Tuning an antibody Fv against a tail assembly chaperone

An isoleucine sits in a loop just past one of the target's helices, and phenylalanines from both chains of the starting antibody gather around it. The target is a tail assembly chaperone from Schleiferilactobacillus harbinensis, possibly just one domain of it. Every structure and effect on binding here comes from computation, not experiment.

Target: MEFTQIDASVLEISKPVSVPLTQGNVRKSMGIMREIAKAQLGAEEPDKISAADQDGETAEIKQTIAGLDAQLKIFDDVNDYVIDVLKLTKHQQQKLDDITFTQLTELAGSIAAHILGIADTQPTEDDQKSNGQ

Starting Fv: VH: EVQLQQSGAELVKPGASVKLSCKASGYTFTRYAIHWVKQRPGQGLEWIGLIFPGGGKTYYNEKFKTRATLTVDKSSSTAYMQLSSLTSEDSAVYYCARSLSYYDFNAMKVWGTGTTVTVSS VL: QIVLTQSPALMAASPGEKVTITCSVSSSIDSDVLHWYQQKSETSPKPWIYGASDLLSGVPIRFSGSGSGTSYSLTISSLEAEDAATYYCQQGDGFTYTFGGGTKLEIK

Computed backbone of the complex, before any changes:
Amino acid sequence: MEFTQIDASVLEISKPVSVPLTQGNVRKSMGIMREIAKAQLGAEEPDKISAADQDGETAEIKQTIAGLDAQLKIFDDVNDYVIDVLKLTKHQQQKLDDITFTQLTELAGSIAAHILGIADTQPTEDDQKSNGQ
Amino acid sequence: EVQLQQSGAELVKPGASVKLSCKASGYTFTRYAIHWVKQRPGQGLEWIGLIFPGGGKTYYNEKFKTRATLTVDKSSSTAYMQLSSLTSEDSAVYYCARSLSYYDFNAMKVWGTGTTVTVSS
Amino acid sequence: QIVLTQSPALMAASPGEKVTITCSVSSSIDSDVLHWYQQKSETSPKPWIYGASDLLSGVPIRFSGSGSGTSYSLTISSLEAEDAATYYCQQGDGFTYTFGGGTKLEIK
């Protein structure tokens, strides 16, 4: 059984949490990455937007509503994902109430990236330079 | 402003290799995936693969997996694609494209200008 | 490999007409990973519609996208001359992506 190590210090867990690279965890991680992307779309589009689009009023309204709906759902889904994948105890779950939405989504994104094998791991410069295998 | 500047046109012989470059600017290079896409003259887009510059992880279209190699140089914010065993079917414009976000790496938002590769005997 | 089939491959329409182009997907995917690009002659593709239905910034509201599962479409409610381009759908399921063959839209 292969495992990955997760830095969950934002939840006051001082040692890395070992998570198995199961098919179930991979599927959950792909799903949560898409959900986080929807929330980030609401924040990172130039919803700020803009000016340039003469017909943008309806598109901006539609994106705003979709962004709010996605954020409401993603809060619950990201909490459930972190609890389930890290196997948090009831005491550790209470720590989720003490972090920001941004911290929560960054933690979930980090968990998913490690499980999917796309995390930014920074061994020595030479290791990274040699190639990405 | 986010930009991807691609290297200039290449004229190569059949059987040779080519290494194309894609220099990124205006954003944190290690936070976004880089895709590579082929377009033959008058034809559609064909996905070659992607690289995550932070960790160097790569994924390939099976059609290209044995001939294409994606790499990055983090110090110069440059992505590379090497394509070997070239044939006339490889004559095309090759684009690099940056993903929409860290989390939404499956969508291509910022496209490079393209590099034309011509394979001729 | 997931195959995307666009229809029609080529069409022409007059300004003011409603235009619909389709993207058929060989197996069911999440609409959130179905994207559309616009490409004009001699230029790089531009992102156009994200996640089947979300217009990117700068895309005129006469464009819309819809669909789920295996069937997706891009619609222009009232065609403008500047809409002449080739439109590509793209699926982003997992880590292996594919494009549709493209639909070239010309103005009569």

Numbering runs sequentially along each chain, not by an antibody scheme. Binder residues are marked VH or VL, and unmarked residues are the target's. That isoleucine is Ile118, and the site extends over helical residues from Met33 to Leu41, including the positively charged Arg34 and Lys38. Each trial starts from the template, meaning the best design so far.

Trial 1 changes VH Tyr102 to Leu and VH Phe105 to Lys, both in CDR-H3. The tyrosine only grazes Met33 and Ala113, while the phenylalanine rests against Met33 and Ile118. All told, the variant is predicted to bind more weakly. It cannot be placed reliably on the target. A charge between two greasy side chains is a plausible cause, though the changes are not separated.

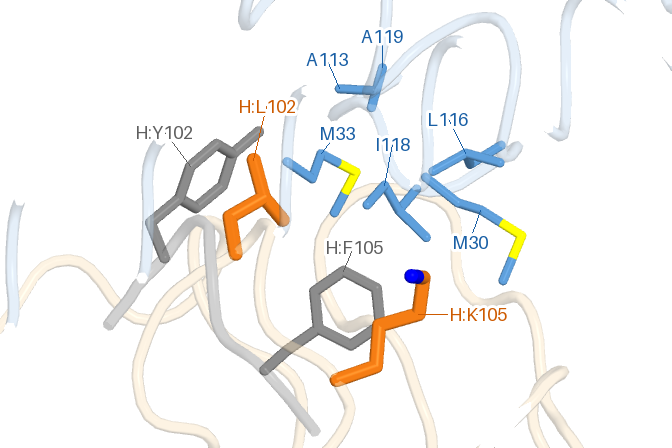
VH Phe105 to Lys and VH Tyr102 to Leu near Met33, Ala113 and Ile118, with old side chains gray, new ones orange and target residues blue. Here and below, any dashes link polar atoms that lie close in one sampled model; a bond that most other predictions lack is treated as absent in the text.

Trial 2 changes VH Asp104 to Glu and VL Asp32 to Gln. The first aspartate lies against Ala37, and the second, in CDR-L1, forms a salt bridge with Lys38. If you make both changes, predicted binding goes down. The binding geometry becomes uncertain. Glutamine cannot supply the charge that pairs with Lys38, but the longer glutamate could also be responsible.

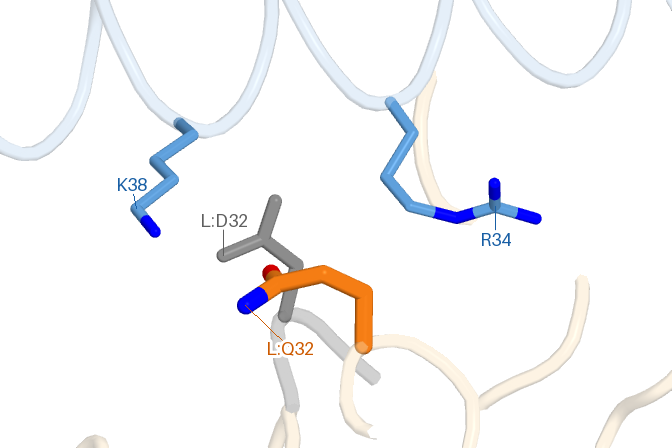
VL Asp32 to Gln, with Arg34 and Lys38.

Trial 3 changes VH Tyr103 to Pro and VL Phe95 to Val. The tyrosine covers Met33, Ile36, Ala37 and Gln40, and the CDR-L3 phenylalanine contacts Leu116 and Ile118. Computationally, this binder compares unfavorably with the template. No dependable complex emerges. Both changes shrink a large ring on a hydrophobic surface, and proline also restricts the backbone, so either might account for it.

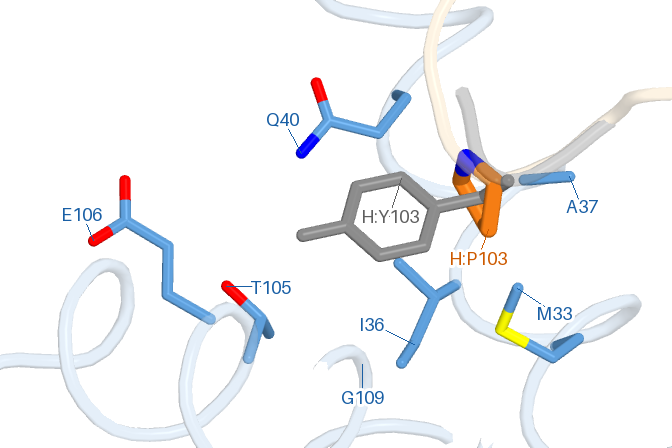
VH Tyr103 to Pro, laid onto the earlier design's pose, with Met33, Ile36, Ala37 and Gln40.

Trial 4 changes only VH Tyr103 to His, at the same patch around Ile36 and Ala37. In this variant, predicted recognition of the target is poorer. The model again fails to settle on a placement. Histidine is aromatic but smaller and more polar, which probably suits this largely nonpolar surface badly.

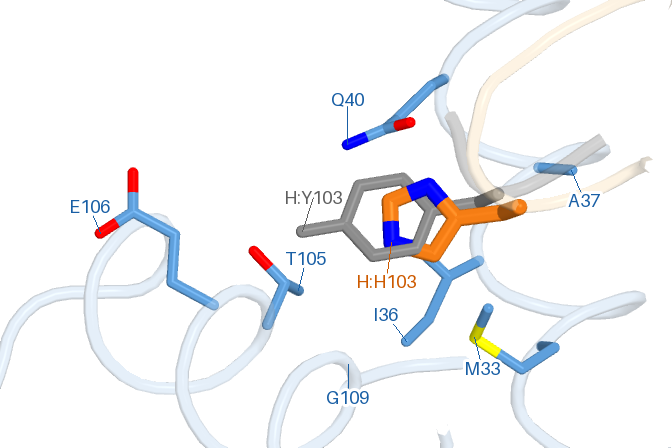
VH Tyr103 to His, with Met33, Ile36, Ala37 and Gln40.

Trial 5 changes VL Tyr50 to Trp, a framework position beside CDR-L2 that leans on Leu41. All told, the variant is predicted to bind far more strongly, and it becomes the template. The tryptophan keeps Leu41 and adds Lys38, and the Fv shifts on the target. The broader ring likely covers both the leucine and the hydrocarbon part of the lysine, though the shift may contribute too.

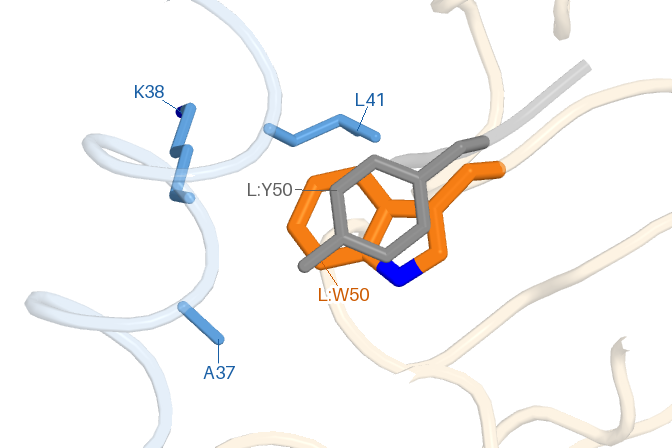
VL Tyr50 to Trp, with Ala37, Lys38 and Leu41.

Trial 6 changes VH Tyr103 to Leu and VL Gly94 to Ile. The tyrosine still spans Met33, Ile36, Ala37 and Gln40, while the glycine just brushes Met30. If you make this pair, expected binding drops sharply. There is no trustworthy structure to inspect. Leucine may lack the flat face this patch needs, or a branched side chain may not fit where the glycine sits.

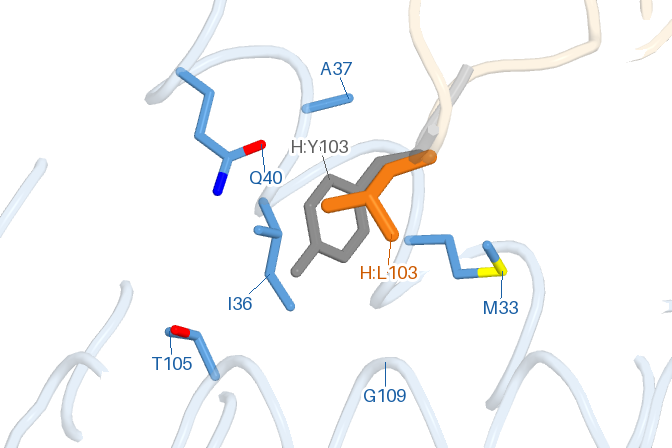
VH Tyr103 to Leu, with Met33, Ile36, Ala37 and Gln40.

Trial 7 changes VH Ser101 to Lys, at a CDR-H3 position in marginal contact with Ala37. Computationally, this binder compares very unfavorably with the template. Its position on the target is unresolved, and so faint an original contact explains little. A long, charged side chain may simply have no room there.

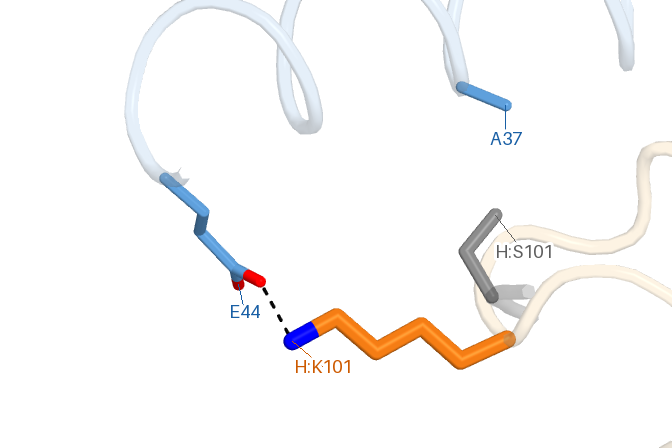
VH Ser101 to Lys, with Ala37 and Glu44.

Trial 8 changes VH Tyr103 to Phe and VL Asp54 to Ile. The tyrosine sits on its usual patch from Met33 to Gln40, and the CDR-L2 aspartate only skims Lys48. In this variant, predicted recognition is better, and both changes go into the template. The phenylalanine keeps the old contacts and reaches Thr105 and Gly109, while the isoleucine lies along Lys38. Elsewhere, salt bridges form from VH Arg31 to Glu106 and from VH Lys74 to Asp120, VH Leu100 meets Leu41, and VL Val33 leaves Arg34. Less polar side chains may let the Fv seat more closely, but neither change can take the credit alone.

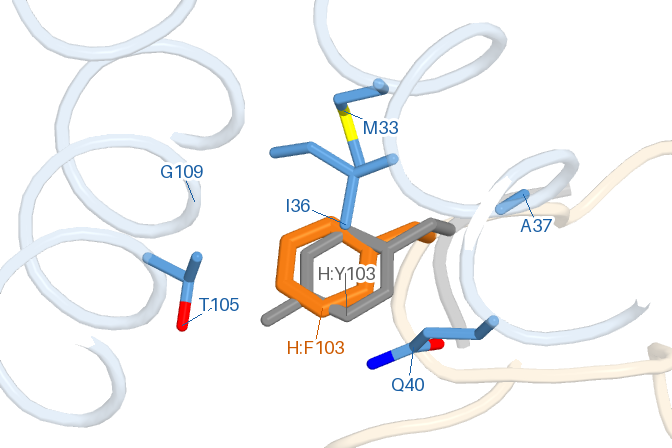
VH Tyr103 to Phe, with Met33, Ile36, Ala37, Gln40, Thr105 and Gly109.

Trial 9 changes VH Tyr102 to Phe. By now this tyrosine rests on Gly109 and hydrogen bonds to its backbone. All told, the variant is predicted to bind about as well as the template, which stays. The ring holds Gly109 and picks up Met33, but the hydrogen bond goes. VL Val33 regains Arg34, while VH Arg31 loses Glu106 and VH Phe103 loses Thr105. These trades apparently cancel, suggesting the hydroxyl is dispensable.

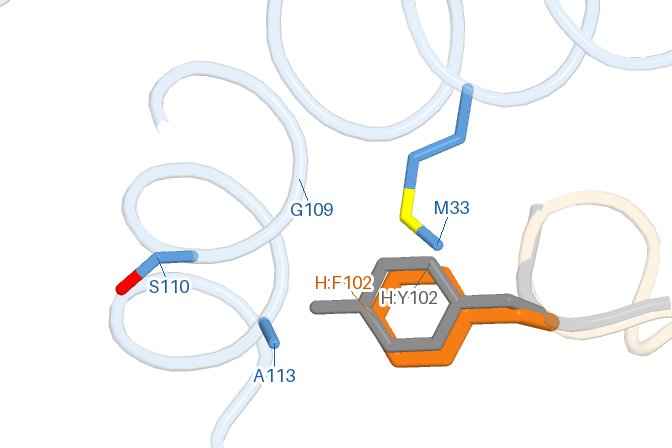
VH Tyr102 to Phe, with Met33, Gly109, Ser110 and Ala113.

Trial 10 changes VH Thr30 to Lys in CDR-H1, where the threonine touches and hydrogen bonds to Asp120. If you make this change, predicted binding stays roughly level, so it is not kept. The lysine forms a salt bridge with Asp120, and VL Val33 returns to Arg34. Exchanging one polar interaction for another probably buys little, especially when VH Lys74 already pairs with that aspartate.

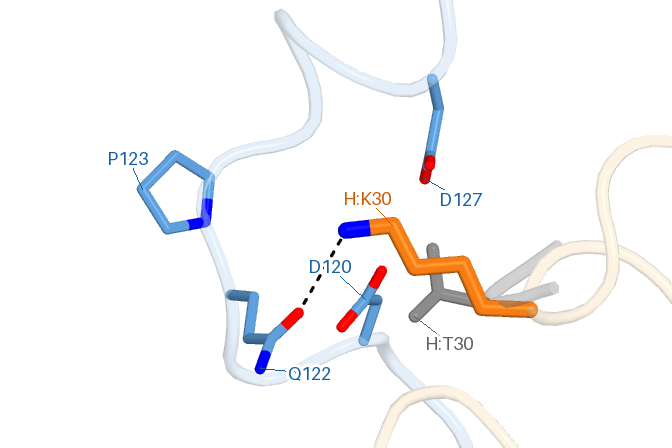
VH Thr30 to Lys, with Asp120, Gln122, Pro123 and Asp127.

Trial 11 changes VL Leu55 to Tyr, a CDR-L2 residue that only just reaches Glu45. Computationally, this binder fares far worse than the template. The tyrosine makes only glancing contact with Glu45 and Asp47. VL Asp32 switches its salt bridge from Lys38 to Arg34, VL Ile54 loses Lys38, and VH Phe103 loses Thr105. New contacts from VH Asp104 to Ala37 and VL Val33 to Arg34 evidently do not compensate. The bulkier ring seems to disturb the fit around Lys38.

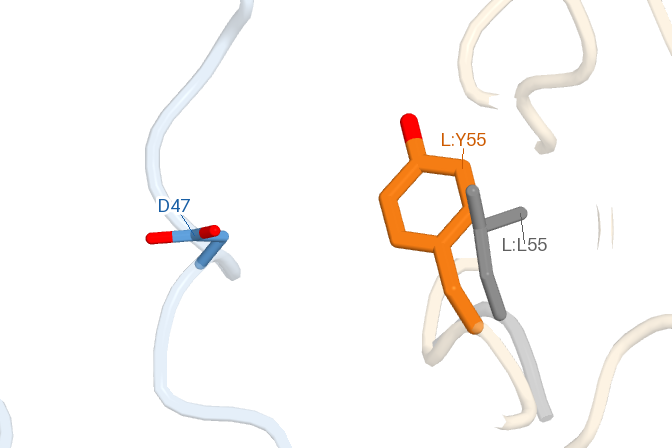
VL Leu55 to Tyr, with the old binder laid onto the new pose and Asp47 shown.

Trial 12 changes VH Tyr102 to Phe and VL Asp32 to Trp. The tyrosine bonds to the Gly109 backbone, and the aspartate lies against Arg34 and Lys38, forming a salt bridge with the latter. In this variant, modelled recognition is poorer. The phenylalanine contacts Met33 and Gly109, while the tryptophan keeps only an uncharged contact with Lys38. VL Ile54 loses Lys38, VL Leu56 loses Leu41, and VH Phe103 loses Thr105. Since the VH change is neutral alone, replacing the acid with a bulky ring is the likelier cause.

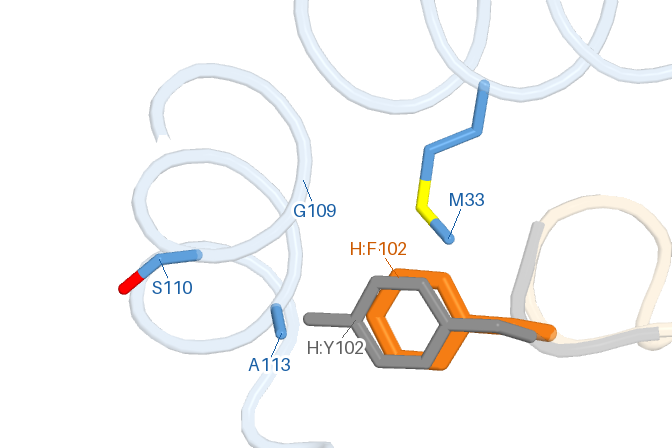
VH Tyr102 to Phe, with Met33, Gly109, Ser110 and Ala113.

Trial 13 changes VH Tyr102 to Phe and VL Trp50 back to Tyr. VH Tyr102 has its Gly109 hydrogen bond, and the tryptophan now spans Arg34, Lys38 and Leu41. All told, the variant is predicted to bind more weakly. The phenylalanine stays on Gly109, and VL Tyr50 keeps Lys38 and Leu41 but falls short of Arg34. VH Asp104 gains Ala37, while VL Ile54 loses Lys38 and VH Phe103 loses Thr105. Taken with trials 5 and 9, this points to the value of the larger ring at VL position 50.

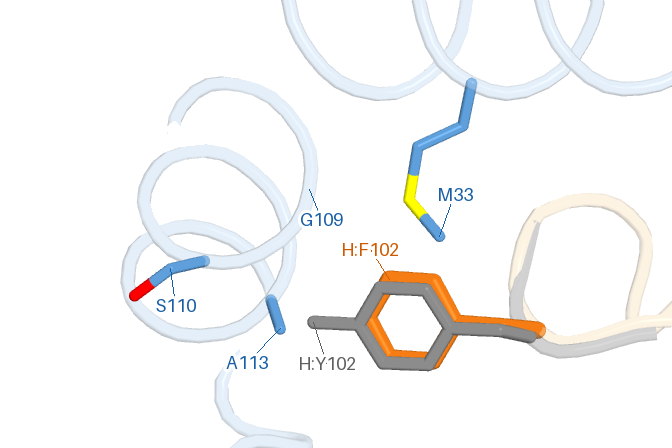
VH Tyr102 to Phe, shown beside Met33, Gly109, Ser110 and Ala113.

Trial 14 changes VH Gly55 to Ala in CDR-H2, where the glycine passes lightly over Ala119, Asp120 and Thr121. If you make this change, predicted binding goes up, and the variant becomes the template. The new methyl group sits against Ile118. It likely fills a small gap beside that hydrophobic side chain, and it may also stiffen the CDR.

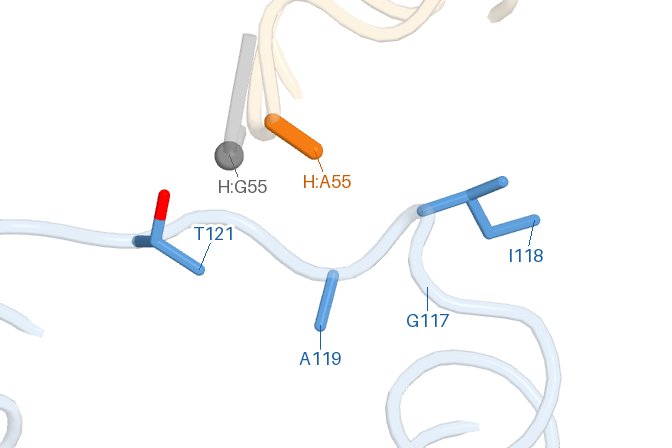
VH Gly55 to Ala, with Gly117, Ile118, Ala119 and Thr121.

Trial 15 changes VH Gly26 to Gln, at a CDR-H1 position with no consistent contact with the target. Computationally, this binder is comparable to the template, and the change is not kept. The glutamine finds no lasting partner either, presumably because it lies outside the interface.

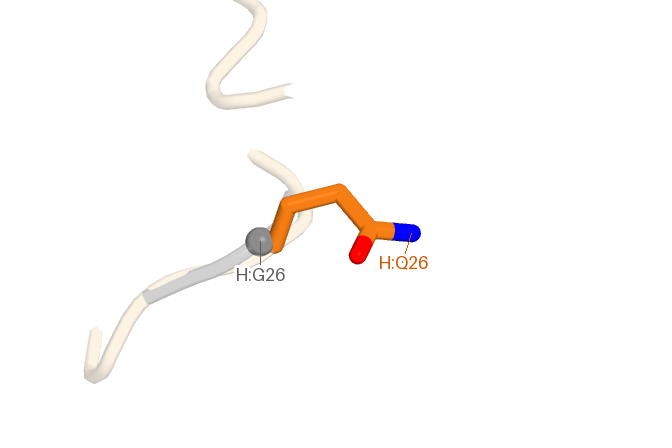
VH Gly26 to Gln, with no target residue near enough to draw.

The best design overall is the one from trial 14, carrying VH Gly55 to Ala, VH Tyr103 to Phe, VL Tyr50 to Trp and VL Asp54 to Ile. It is predicted to bind far better than the starting Fv, and its interface is modelled with confidence.

Final Fv: VH: EVQLQQSGAELVKPGASVKLSCKASGYTFTRYAIHWVKQRPGQGLEWIGLIFPGAGKTYYNEKFKTRATLTVDKSSSTAYMQLSSLTSEDSAVYYCARSLSYFDFNAMKVWGTGTTVTVSS VL: QIVLTQSPALMAASPGEKVTITCSVSSSIDSDVLHWYQQKSETSPKPWIWGASILLSGVPIRFSGSGSGTSYSLTISSLEAEDAATYYCQQGDGFTYTFGGGTKLEIK

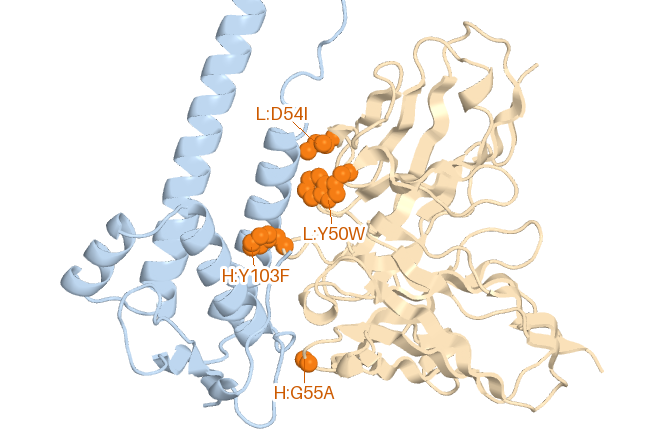
The whole final complex, with the target pale blue, the binder pale orange and side chains that differ from the start as orange spheres.

So what does this target want? The predictions favor aromatic CDR-H3 side chains on its hydrophobic surface: VH Phe103 over Met33, Ile36 and Ala37, VH Phe105 across Met33, Leu116 and Ile118, and either tyrosine or phenylalanine at VH position 102 against Gly109. Ile118 also takes VH Phe52 and the small methyl of VH Ala55. Around Lys38 and Leu41, the favored arrangement is the broad ring of VL Trp50 with aliphatic neighbors, including VL Ile54, whose own contribution is not isolated.

Complementary charges border these patches in the model. VL Asp30 and VL Asp93 pair with Arg34, VL Asp32 with Lys38, VH Arg31 with Glu106, and VH Lys74 with Asp120. The predictions argue against histidine at VH position 103, lysine at VH position 101 and tyrosine at VL position 55. With less certainty, because the changes come in pairs, they also discourage giving up the ring at VH position 103 or 105, or the acid at VL position 32.